Designing a minibinder against an archaeal TFIIB cyclin-like domain

An isoleucine, set on a helix among lysines and glutamines, was the most distinctive residue of this largely polar site. The target was the transcription factor TFIIB cyclin-like domain-containing protein of a Nitrosopumilales archaeon. Nothing here was measured: every structure and outcome is a prediction.

Target sequence: MVIELDIRIPTVDPIKCIARIANQINLNQKIKQKAIKIMNAAIKSALSAGKSPMGLAASTLYLSCLINGCNNMGQTVFAQTAGVTEVTIRNICKNLRNHLDLS

Starting binder, 83 residues: SALLARAEAVRAEFDDLDAEALRLGARDAMDDVDDALNDLYIIIQSLRAGDFEVFSPDQMEEMLGELERTARRVRRRLRRRRQ

The binder's loop placed V54 against target I15, K16 and A19, and F55 against target K32, Q33 and that isoleucine, I36. Around them, binder D35, D51, E53 and E66 formed salt bridges. Each step mutated the best binder so far, called the incumbent, and was compared with it.

1. The mutation L to K at position 22 replaced a helix 1 leucine that had no lasting contact with the target. Predicted binding was improved, and the variant became the incumbent. The lysine made no stable contact either, so the interface did not explain the gain.

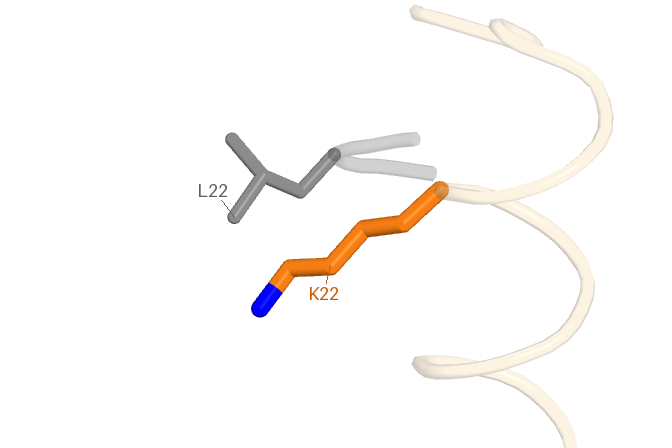
L to K at position 22, with the old side chain gray and the new one orange; target residues, blue in close-ups, are too distant to appear. These views use one predicted model apiece and draw its polar contacts as dashes; the text counts only contacts that most of the models share.

2. In helix 2, D to R at position 31 reversed the charge of a residue that did not engage the target. Predicted binding was essentially unchanged, and the incumbent stayed. The arginine found no partner, although binder D39 gained a salt bridge with target K37.

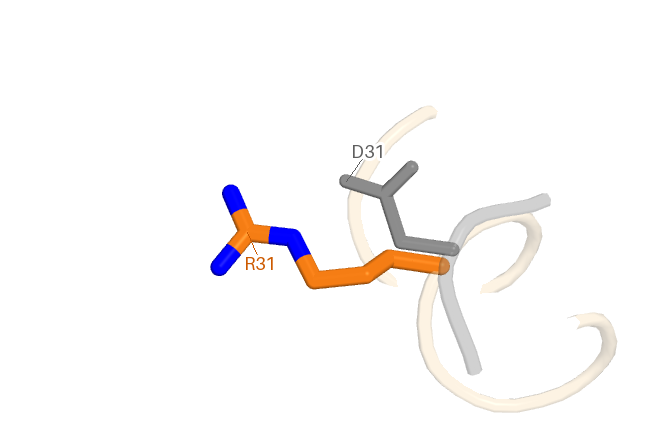
D to R at position 31, with no target residue near enough to draw.

3. This step combined D to K at position 39 with D to Y at position 51. D39, in helix 2, had grazed target Q33, while D51, in the loop, had formed a salt bridge with target K16. The variant was predicted to bind far worse and was dropped. It could not be placed reliably on the target. Losing acids and adding a lysine probably suited this basic surface poorly, but neither mutation could be blamed alone.

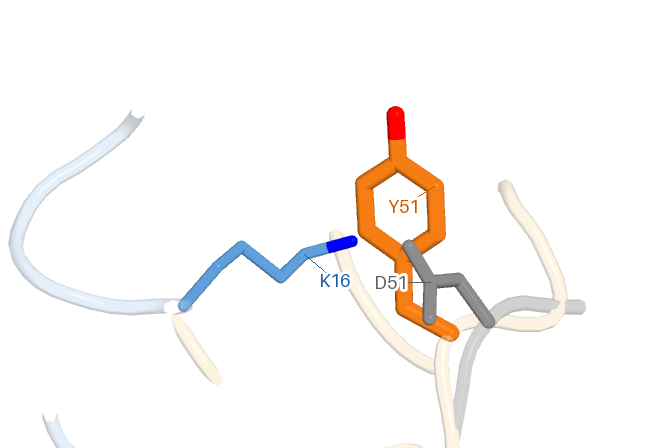
D to Y at position 51, laid onto the earlier design's pose beside target K16.

4. The mutation E to Q at position 53 altered a loop glutamate that lay against target K16 and R20, formed salt bridges with both, and had a backbone hydrogen bond to target N23. Predicted binding was greatly reduced, and the glutamate was kept. No trustworthy bound arrangement emerged. Glutamine has nearly the same shape but is neutral, which suggested that the negative charge mattered.

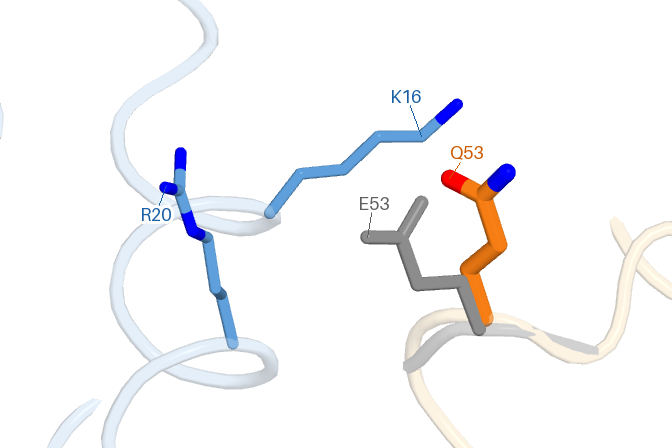
E to Q at position 53, with target K16 and R20.

5. In helix 3, M to I at position 63 changed a residue resting on target Q29 and Q33. The variant was predicted to bind about as well and was not adopted. Isoleucine reached only Q33, so methionine's contact with Q29 seemed dispensable.

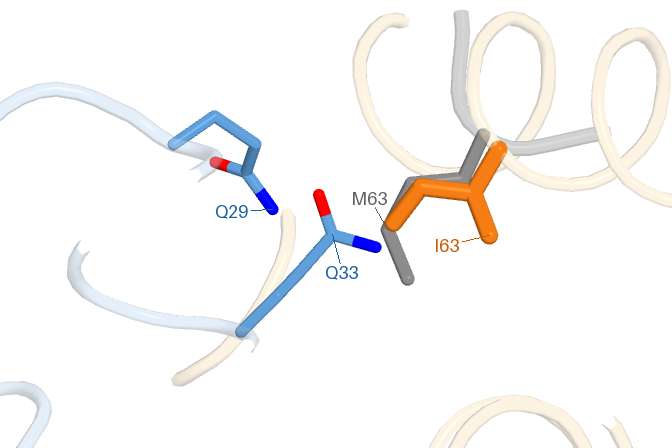
M to I at position 63, with target Q29 and Q33.

6. The mutation F to I at position 55 replaced the loop ring lying against target K32, Q33 and I36. Predicted binding was sharply reduced, so phenylalanine stayed. The variant's placement was uncertain. Being hydrophobic was apparently not enough: a smaller, branched side chain may have failed to cover the surface that the flat ring spanned.

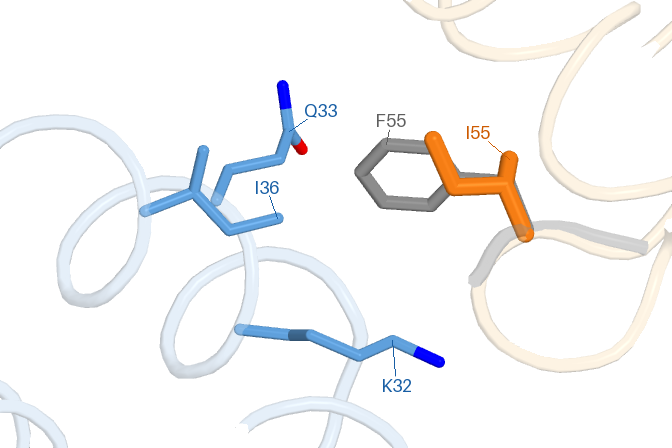
F to I at position 55, laid onto the earlier design's pose with target K32, Q33 and I36.

7. In helix 2, N to L at position 38 changed an asparagine that only brushed target K44. This variant was predicted to bind far better and became the incumbent. Leucine settled against target I36, K37 and N40, probably burying the isoleucine and the lysine's hydrocarbon stem. Binder D39 also gained a salt bridge with target K37, though that bridge had brought no evident benefit in step 2.

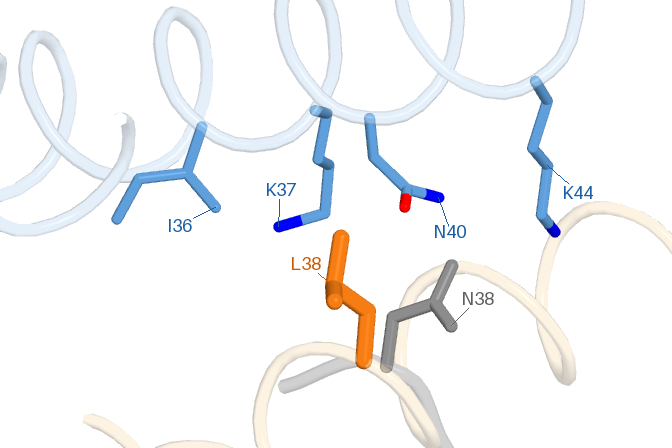
N to L at position 38, with target I36, K37, N40 and K44.

8. The mutation F to D at position 55 put an acid in place of the ring that covered target K32, Q33 and I36. The design was predicted to bind much worse and was discarded. It had no dependable docked structure. Together with step 6, this suggested that the spot needed a broad nonpolar face, for which a charge complementary to the nearby lysine was no substitute.

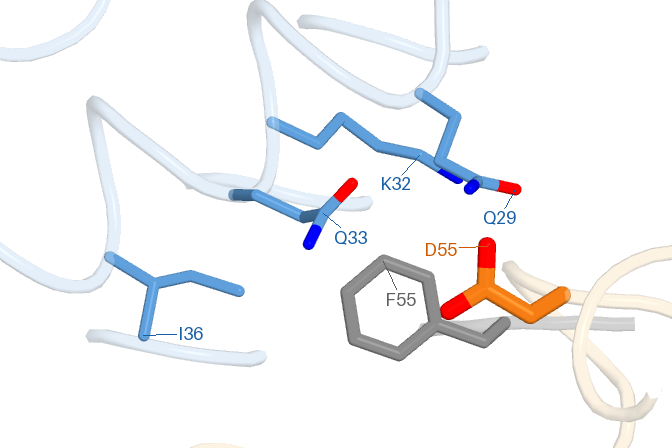
F to D at position 55, laid onto the earlier design's pose with target Q29, K32, Q33 and I36.

9. With L to D at position 38, an acid replaced the leucine seated on target I36, K37 and N40. Predicted binding was reduced, and leucine was retained. Aspartate traded that packing for a salt bridge with target K44, which presumably repaid less than the buried nonpolar surface had.

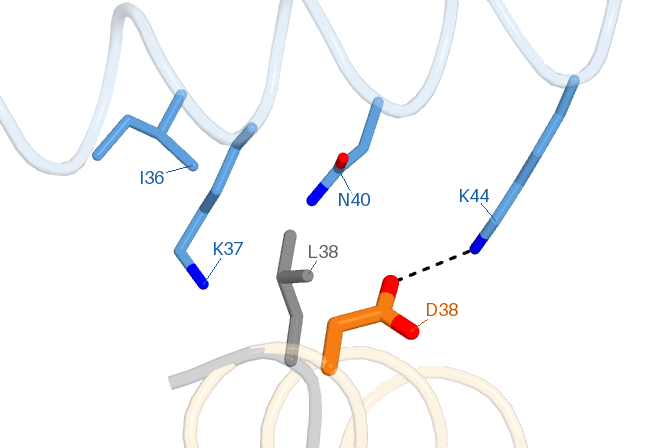
L to D at position 38, with target I36, K37, N40 and K44.

10. This step paired D to R at position 31 with Q to E at position 59. D31 had no regular target partner, while Q59, in helix 3, leaned on target Q29. Predicted binding was improved, and both mutations entered the incumbent. E59 kept the Q29 contact and added a salt bridge with target K32, and binder D39 gained a hydrogen bond to target Q33. R31 remained unengaged and had been neutral in step 2, making the glutamate the likelier cause, although it was never tested alone.

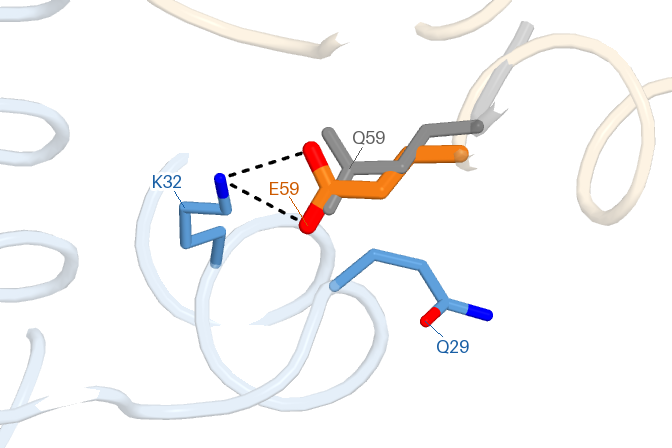
Q to E at position 59, with target Q29 and K32.

11. In helix 2, D to Y at position 34 replaced an aspartate with no persistent target contact. The variant was predicted to bind worse and was set aside. Tyrosine found no partner either. Binder D35 exchanged its packing against target K37 for a backbone hydrogen bond, and binder D39 came to rest on target Q33, so the bulky ring may have shifted how the helix sat.

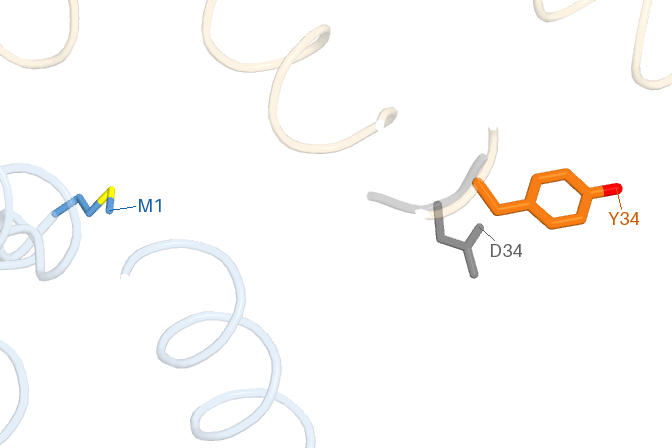
D to Y at position 34, with target M1.

12. The mutation D to N at position 34 turned the same unengaged acid into an amide. Predicted binding was about the same, leaving the incumbent in place. Asparagine also lacked stable contacts, and its tolerance suggested that tyrosine's cost had not come from lost charge.

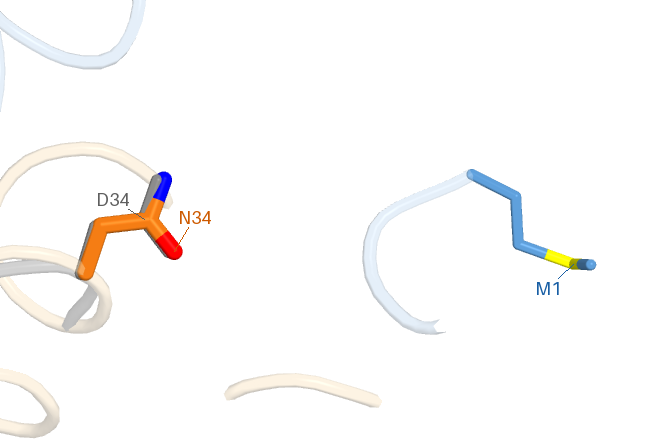
D to N at position 34, with target M1.

13. The mutation L to I at position 38 moved the branch point of the side chain touching target I36, K37 and N40. Predicted binding was effectively unchanged, and leucine stayed. Isoleucine held K37 and N40 but not I36, so a nonpolar residue of this size appeared sufficient even with a different fit.

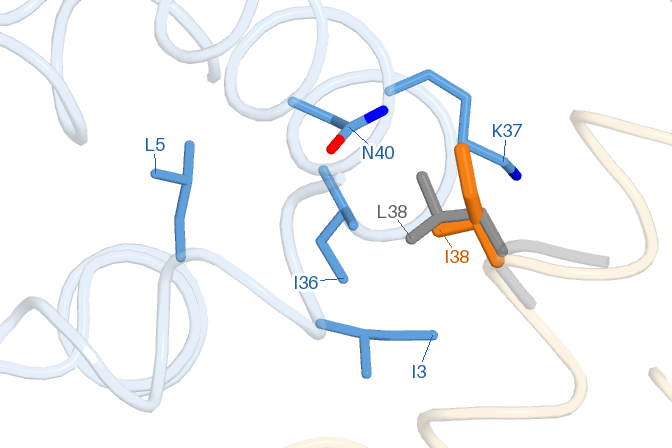
L to I at position 38, with target residues including I36, K37 and N40.

14. This step joined L to A at position 38 with E to L at position 62. L38 had lain against target I36, K37 and N40, and E62, in helix 3, had hydrogen bonded to target Q29. The variant was predicted to bind worse, and neither mutation was kept. Alanine lost hold of the target, and L62 merely skimmed Q29. Packing also lapsed between binder D35 and target K37, and between binder E53 and target R20. Lost bulk, the lost hydrogen bond or both could have been responsible.

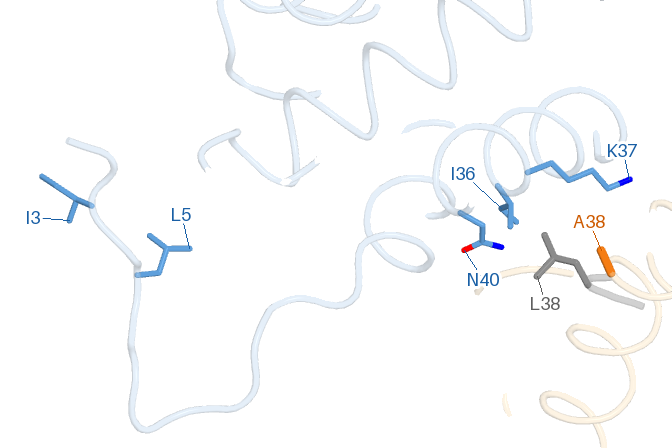
L to A at position 38, with target residues including I36, K37 and N40.

15. In the loop, E to D at position 53 shortened the acid that engaged target K16, R20 and N23. Predicted binding was roughly unchanged, and the incumbent stood. Aspartate lost R20 but kept the packing and salt bridge with K16 and the backbone hydrogen bond to N23. Read alongside step 4, this implied that charge mattered more than reach.

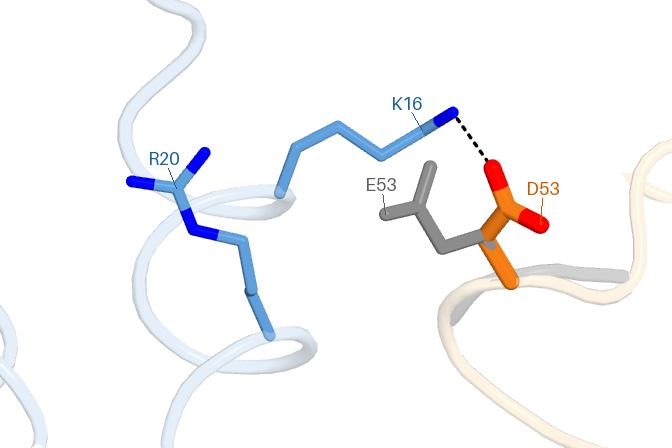
E to D at position 53, with target K16 and R20.

16. In helix 2, D to E at position 34 accompanied Y to F at position 41, and neither old residue had consistently touched the target. The variant was predicted to bind about equally well and was not carried forward. E34 reached target K44 to form a salt bridge, while F41 remained unengaged. As in step 9, pairing with K44 seemed to offer little, although the two mutations were not separated.

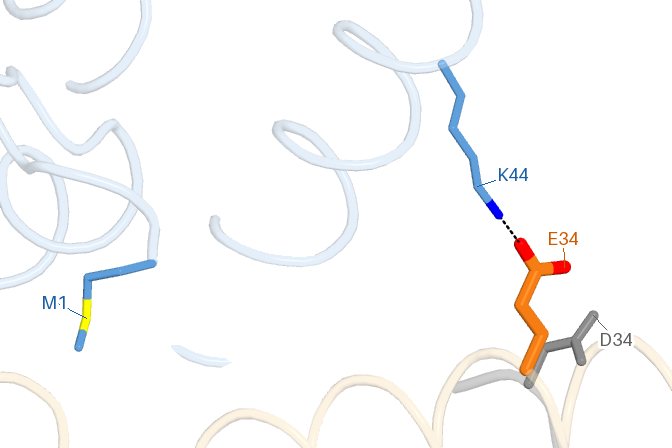
D to E at position 34, with target M1 and K44.

The best design was the incumbent from step 10, predicted to bind far better than the start, with a confidently modelled interface. It carried L to K at position 22, D to R at position 31, N to L at position 38 and Q to E at position 59.

Final binder: SALLARAEAVRAEFDDLDAEAKRLGARDAMRDVDDALLDLYIIIQSLRAGDFEVFSPDEMEEMLGELERTARRVRRRLRRRRQ

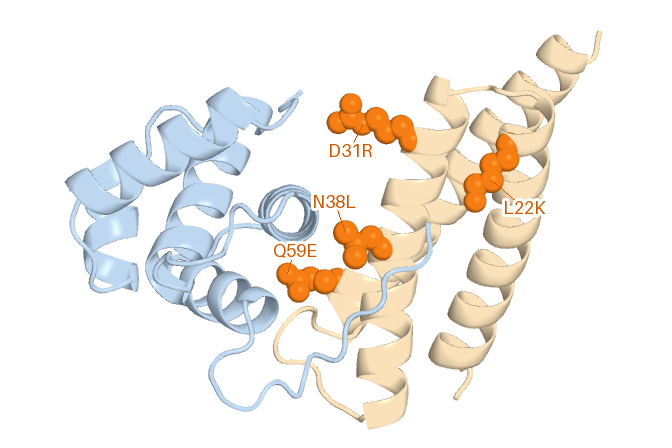
The whole final complex, with the target pale blue, the binder pale orange and the side chains that differ from the start as orange spheres.

For this target, the predictions favored a nonpolar center surrounded by acids. At the center, they preferred phenylalanine at binder position 55, across target Q29, K32, Q33 and I36, and leucine or isoleucine at position 38, against target K37 and N40. Binder I42 and V54 added packing but were never varied, and position 63 accepted methionine or isoleucine.

Around that center, the predictions favored either acid at binder position 53, facing target K16, and probably glutamate at position 59, facing target K32. Binder D35, D39, D51, E62 and E66 also met the target, though their individual worth was not established. The changes to avoid, by these predictions, were neutralizing position 53, replacing the ring at 55 with a smaller side chain, trading the packing at 38 for a salt bridge, and placing tyrosine at 34.